Side-chain substitutions in a minibinder for a bacterial antitoxin domain

The site posed a problem of mixed chemistry: aromatic and aliphatic side chains lay beside charged groups and loops with exposed backbone, so a binder had to cover nonpolar surface without leaving polar atoms unpartnered. The target was a bacterial antitoxin Xre/MbcA/ParS-like toxin-binding domain-containing protein, and the binder was a helical miniprotein of 92 residues. All structures, and all judgments of whether binding rose, fell or held steady, came from computation rather than measurement.

Target sequence: MTALDLYAQPAALPASDAARIGRLLGLKEDKALDDVTLADQVSRGLNPTSAAALGQVIGMPSVLGKLIPEATLRRARTSRKPLSREMSERLYEVSRVVDAVSRTYHGDTAAIVRFLNRPHQLLGGRTPLAMAQSSSAGADAVINLVRRADAGFAV

Starting binder sequence: MTEAEKAFKEFAEELIRFLEELDKQIDEEKIIIRKFLRFLRRSSRDFSNLKQSLENAKFLAAFFFGLVPGLEDTYRYLSRKLDKAIRIYRRE

Predicted starting complex, target first:
């Protein structure tokens, strides 16, 4: 059972963005987690286990060397120190995108990973993953893309 | 194996790989395909909001054909038909 299994059942999906994103990042207090406390945890630095949790969702090749260098993750785990703010924000922004895409694809892992790694014409030929890891504006562009598609399909 | 047999085997192996990839792509996009079909079936039967249907169709076609490589000719053809419908709508 993966963190994406929740997305197959929309009625059971937590309404809170923070709760869903917290689960993707492997945070243990999902029900107590709100937007403010999640922002605080990202600002202080996520536990290295969050990189592993996201890697279980989208594949470690999408995480290692792209979102966080392998040696950096290894050192953080050995020293038991939080990830830097910059790397934590990158994981957070990618998890925001993964949440939105997973809602559109109803938790179909293969389809989600394919979408994240395939260039799209409406993203200027860039991949959703590259957009998300580059900036919060890039993450927003991908989220808005899938949100607009879902809204259009519903009409 | 004869030279003809080798040539046919090479062709068959390439086509098998292509068809397997195509089948996988379609299976992976089943959810989007079904959502798009539902929209198209509904919007082609109810014209009470035709302007919105035309705008949505244009965006959704670009979105969908961006997910499935290898369909550029089909996308170009269907886009021309949609653009024609949009031009007619604007004249009315």

In the starting model, binder helix 2 lay against target Y105 and F153, while helix 3 covered target F115, L122, L145 and A149. Binder E21, Q25 and E28 made polar contacts with target R114. Every substitution was made in the binder, and each mutant was compared with the reference, meaning the best design so far, initially the starting sequence.

The first mutant, T2S/L37I/Q52R, changed three residues that had no steady contact with the target. It was predicted to perform on par with the reference and was not kept. Binder R52 reached target V155 from helix 3, while binder F39 lost its contact with target F153. Touching the target's terminal residue thus came with no evident net benefit.

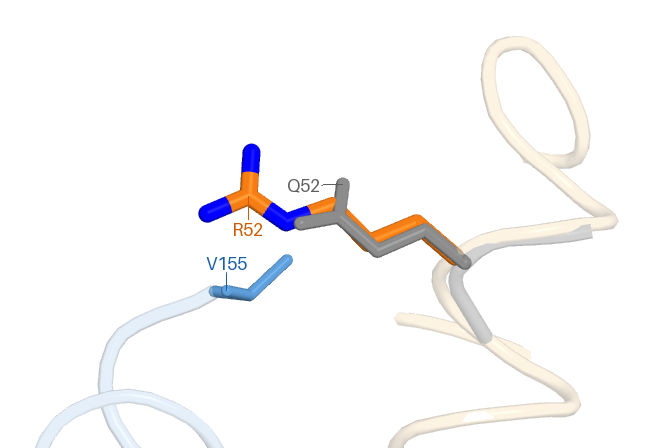
Binder Q52R beside target V155, with the old side chain in gray, the new one in orange and the target in blue. These views use one predicted model apiece and draw its polar contacts as dashes; the discussion ignores those that don't recur across predictions.

I31R/F59R/L67I altered three nonpolar contacts: I31 in helix 2 had rested on target Y105 and H106, and in helix 3, F59 had covered target L122, L145, R148 and A149 while L67 met target F115. The substitutions made for a far worse predicted binder, which could not be placed confidently on the target. Putting charged arginines into packed positions was a likely cause, although the three effects were not separated.

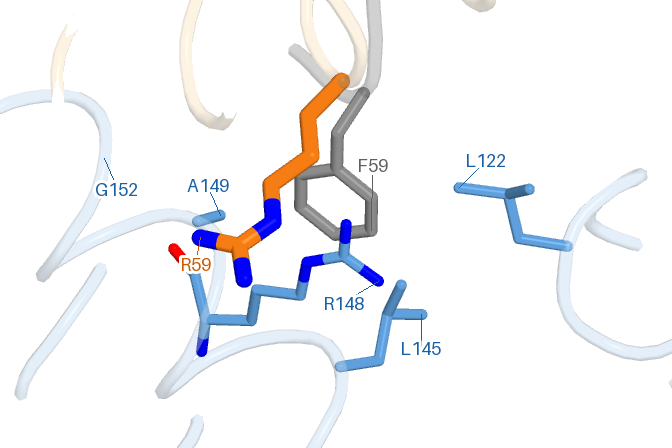
Binder F59R, laid onto the earlier design's pose, with target L122, L145, R148, A149 and G152.

K35N/L60F/F63D changed three neighbors of target F153. K35 in helix 2 had also formed hydrogen bonds with target H106 and the T104 backbone, and a salt bridge with target D150. In helix 3, L60 had touched target A149 and G152, and F63 had lain against target F115, L145 and A149, its backbone bonded to target H120. The computed effect was strongly unfavorable, and no reliable complex emerged. Burying aspartate in place of an aromatic ring was plausibly costly, but crowding by F60 or the loss of the lysine could also have contributed.

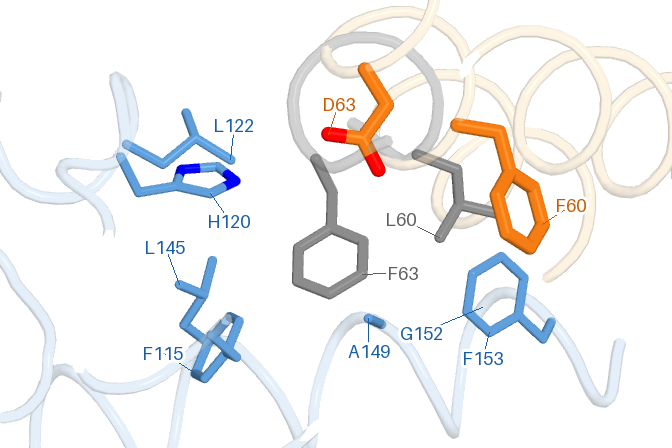
Binder F63D and L60F, laid onto the earlier design's pose, with target residues including F115, L145, A149 and F153.

D73E lengthened an acidic residue in helix 4 that made no steady target contact. The modelled complex was likely no different in tightness from that of the reference, which was retained. The glutamate kept the charge and also stayed off the target, probably explaining the lack of effect.

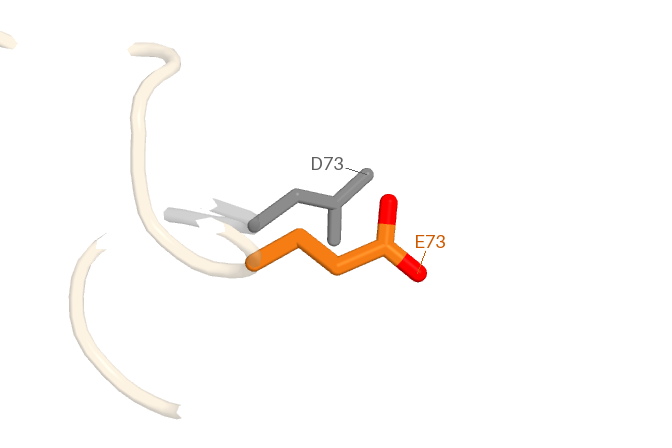
Binder D73E, with no target residue close enough to be drawn.

I31S/F39A/R42Q shortened three side chains along helix 2. I31 had touched target Y105 and H106, F39 had met target F153, and R42 had hydrogen-bonded to the backbone of target F153 and A154. In this mutant, the predicted interaction was weakened. S31 only grazed target Y105, A39 still touched target F153, and Q42 lay against target V155 without the former hydrogen bonds. New hydrogen bonds from binder E28, N56 and L67 apparently did not offset the losses along helix 2.

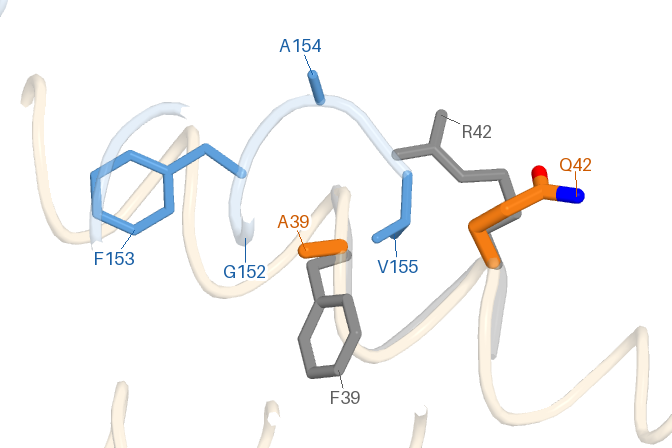
Binder F39A and R42Q with target G152, F153, A154 and V155.

E29R reversed the charge of a residue in the loop before helix 2 that had both lain against target Y105 and hydrogen-bonded to it. The mutant was predicted to perform far worse than the reference, and its position on the target was uncertain. Arginine probably could not replace glutamate as a hydrogen-bond acceptor, and it may have been repelled by nearby target R114.

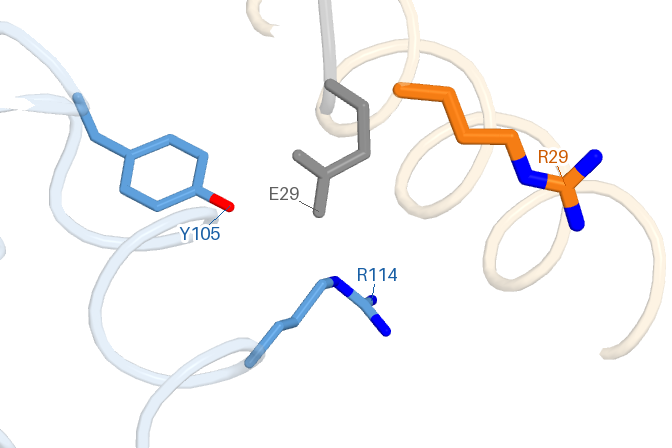
Binder E29R with target Y105 and R114.

R91G removed a side chain near the end of helix 4 that had no lasting contact with the target. It left predicted binding essentially unchanged and was not carried forward. Glycine made no contact either, consistent with a position outside the interface.

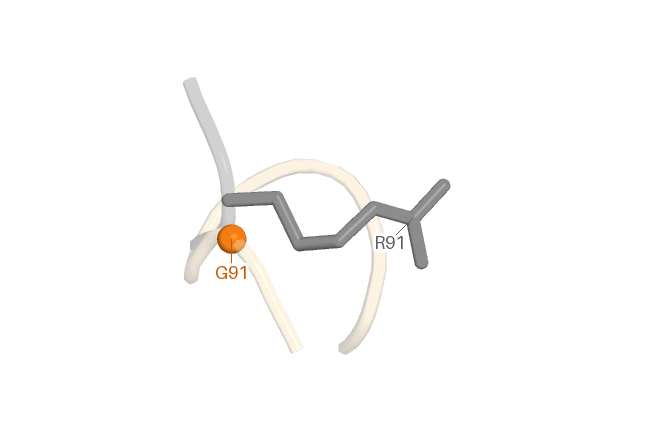
Binder R91G, with no target residue near enough to appear.

In E21L/L60M/G66P, the replaced E21 of helix 1 had formed a salt bridge with target R114. In helix 3, L60 had touched target A149, G152 and F153, and G66 had only brushed target P119, H120 and Q121. The computed effect was strongly favorable, and this mutant became the reference. P66 sat against target H120 and Q121, and the backbone of binder L67 gained a hydrogen bond to target R118. L21 made no steady contact, M60 did not reach target A149, and binder F39 and F63 lost their packing against target F153. Proline may have added surface and stiffened the backbone beside the target loop, but its contribution was not isolated.

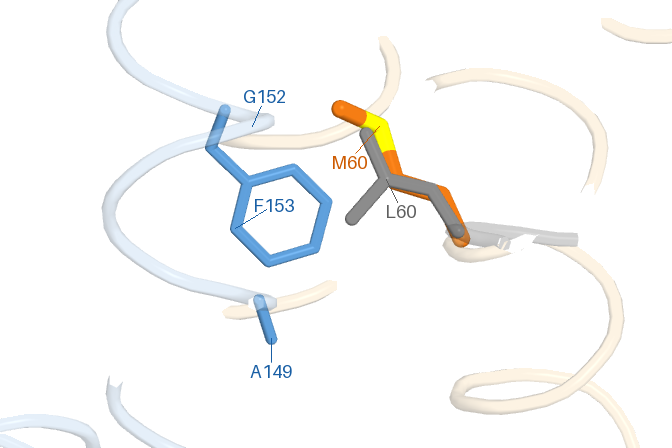
Binder L60M with target A149, G152 and F153.

R42Y replaced the helix 2 arginine, which in the new reference hydrogen-bonded to the backbone of target F153, A154 and V155. The complex was expected to be about as tight as before, and the substitution was not kept. Y42 rested on target V155, while binder N56 and M60 gained contacts with target G152 and A149, respectively. The added packing may have balanced the lost hydrogen bonds.

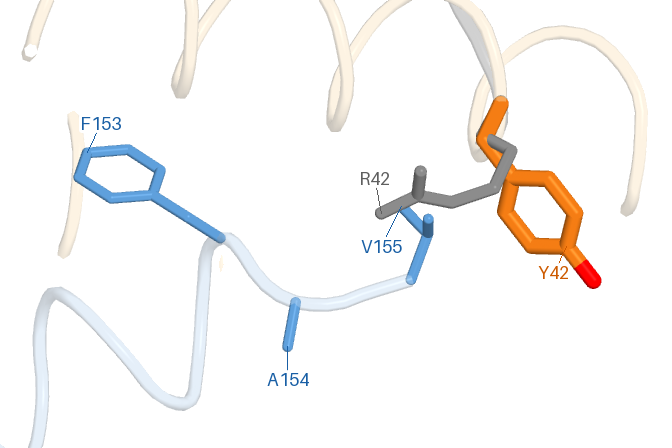
Binder R42Y with target F153, A154 and V155.

E28M/F39L/P66E changed a loop glutamate that lay against target R114, a phenylalanine that skimmed target G152, F153 and V155, and the proline resting on target H120 and Q121. The modelled interaction was greatly weakened. No dependable arrangement of the two proteins was obtained, so the contacts could not explain the result. Losing a negative charge near target R114 and fitting a long, charged side chain against the target loop were both possible causes.

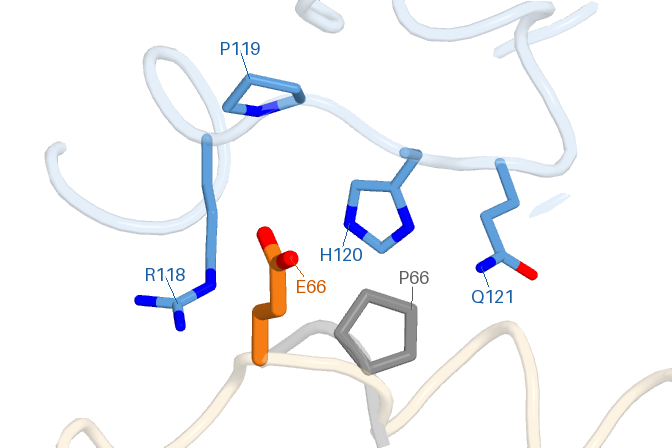
Binder P66E with target R118, P119, H120 and Q121.

M60L returned leucine to the helix 3 position where methionine touched target G152 and F153. The mutant was predicted to perform better than the reference and replaced it, carrying E21L/G66P forward. L60 regained target A149, binder F39 again met target F153, and binder R42 lay against target V155. The branched, less flexible leucine probably fitted this surface more closely. This suggested that the earlier gain had come from E21L, G66P or both, in spite of L60M.

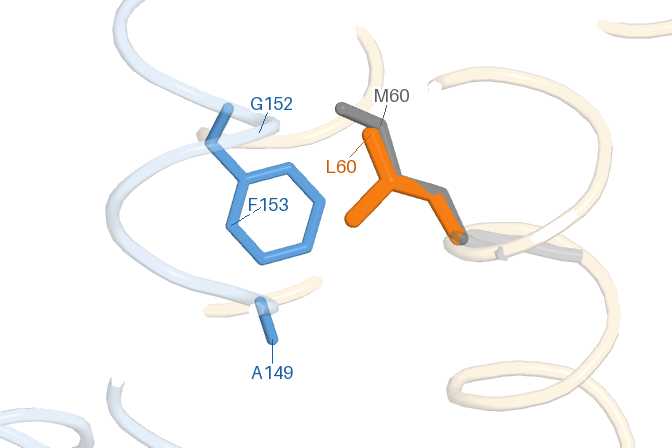
Binder M60L with target A149, G152 and F153.

Q25E/P66S/I88K replaced the proline lying on target H120 and Q121, along with residues in helices 1 and 4 that had no steady target contact in the reference. It had no clear computed effect and was not adopted. S66 touched target H120 and hydrogen-bonded to both the backbone and side chain of target Q121, while E25 and K88 stayed off the target. Binder E28 gained a salt bridge to target R118, and binder F63 and Y75 met target H120 and Q121, respectively. These contacts may have compensated for the missing proline ring.

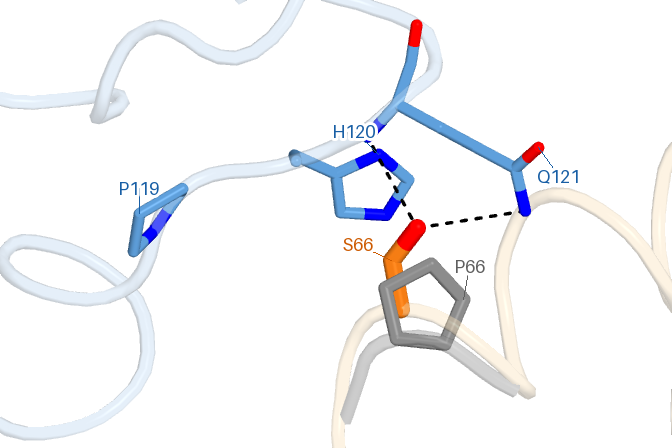
Binder P66S with target P119, H120 and Q121.

A62K/P66S/P69G changed three residues facing the same target loop. A62 in helix 3 had touched target L122 and made a backbone hydrogen bond to target Q121, P66 had met target H120 and Q121, and P69, just past the helix, had lain against target R118. Together the substitutions made for a much worse predicted binder. K62 still touched target L122 but lost the hydrogen bond, S66 met only target H120, and G69 made no steady contact. Binder F63 also lost its backbone bond to target H120, although binder E28 gained a salt bridge to target R114. Since S66 had been tolerated in another combination, the bulk of K62 or the flexibility of G69 was the likelier cause.

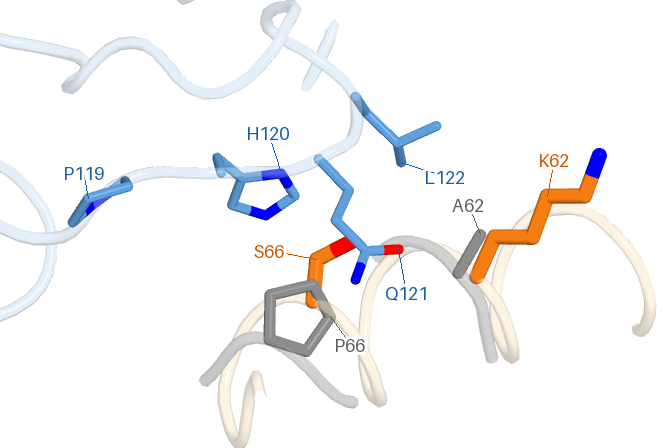
Binder P66S and A62K with target P119, H120, Q121 and L122.

K35F/F36M/P66S altered two helix 2 residues that lay on target F153, together with the proline beside target H120 and Q121. K35 had also bonded to target D150 and the T104 backbone. The modelled complex was likely no tighter or looser than that of the reference, which stayed in place. F35 and M36 both retained target F153, although binder F39 lost it. S66 hydrogen-bonded to target Q121, and binder E28 and Y75 again engaged target R118 and Q121, respectively. Preserved nonpolar cover and these added contacts may have made up for the lysine's polar bonds.

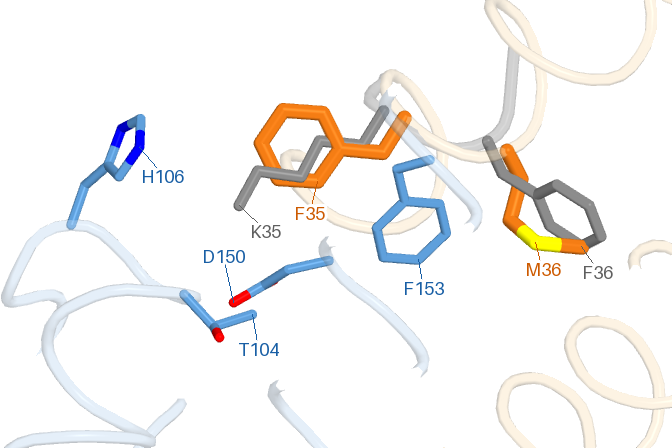
Binder K35F and F36M with target T104, H106, D150 and F153.

F59D replaced the helix 3 ring that covered target L122, L145, R148 and A149. The predicted interaction was severely weakened, leaving no trustworthy model of the complex. Although aspartate could in principle pair with target R148, it was probably too small and too costly to strip of water on this largely nonpolar patch. The earlier mutant containing F59R was consistent with a poor tolerance for charge here.

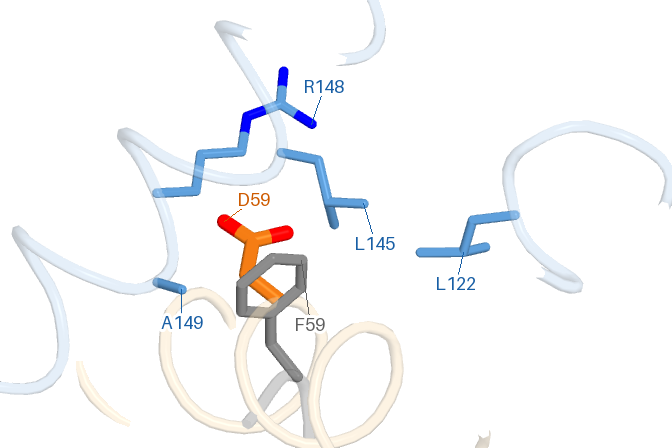
Binder F59D with target L122, L145, R148 and A149.

The best design overall was the starting binder with E21L/G66P, reached through the M60L reversion. It was predicted to bind far better than the start, and its interface was modelled with confidence.

Final binder sequence: MTEAEKAFKEFAEELIRFLELLDKQIDEEKIIIRKFLRFLRRSSRDFSNLKQSLENAKFLAAFFFPLVPGLEDTYRYLSRKLDKAIRIYRRE

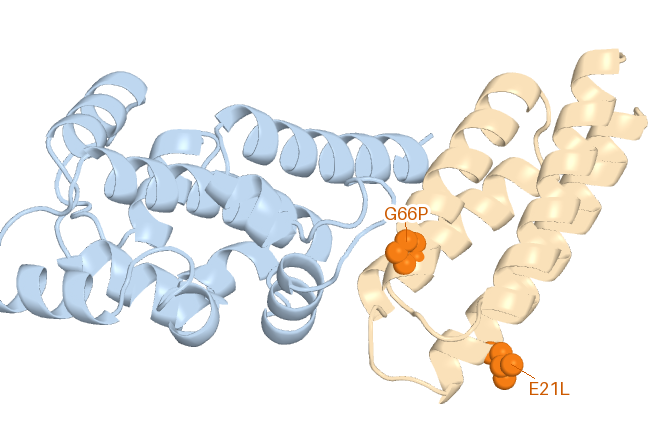
The whole final complex, with the target in pale blue, the binder in pale orange and the side chains changed by E21L/G66P as orange spheres.

Taken together, the predictions favored a nonpolar face on binder helix 3, with aromatic F59 and F63 over the patch formed by target F115, L122, L145 and A149, and leucine rather than methionine at position 60. On helix 2, binder I31, I32, F36 and F39 covered target Y105 and F153, flanked by an acidic E29 near target Y105 and R114. Single substitutions supported the preferences at binder positions 29, 59 and 60, whereas the others rested on combined changes or modelled contacts alone. Along the target loop from R118 to L122, the favored binders had a small A62, proline or serine at 66, and P69. They also carried L21, doing without the original salt bridge there.

Binder positions 35 and 42 accepted aromatic side chains in the mutants examined, and changes away from the interface offered no predicted gain. The predictions argued against arginine at 29 and aspartate at 59 and, less directly, against charge at 31, 62, 63 or 66, glycine at 69, and trimming several helix 2 contacts at once.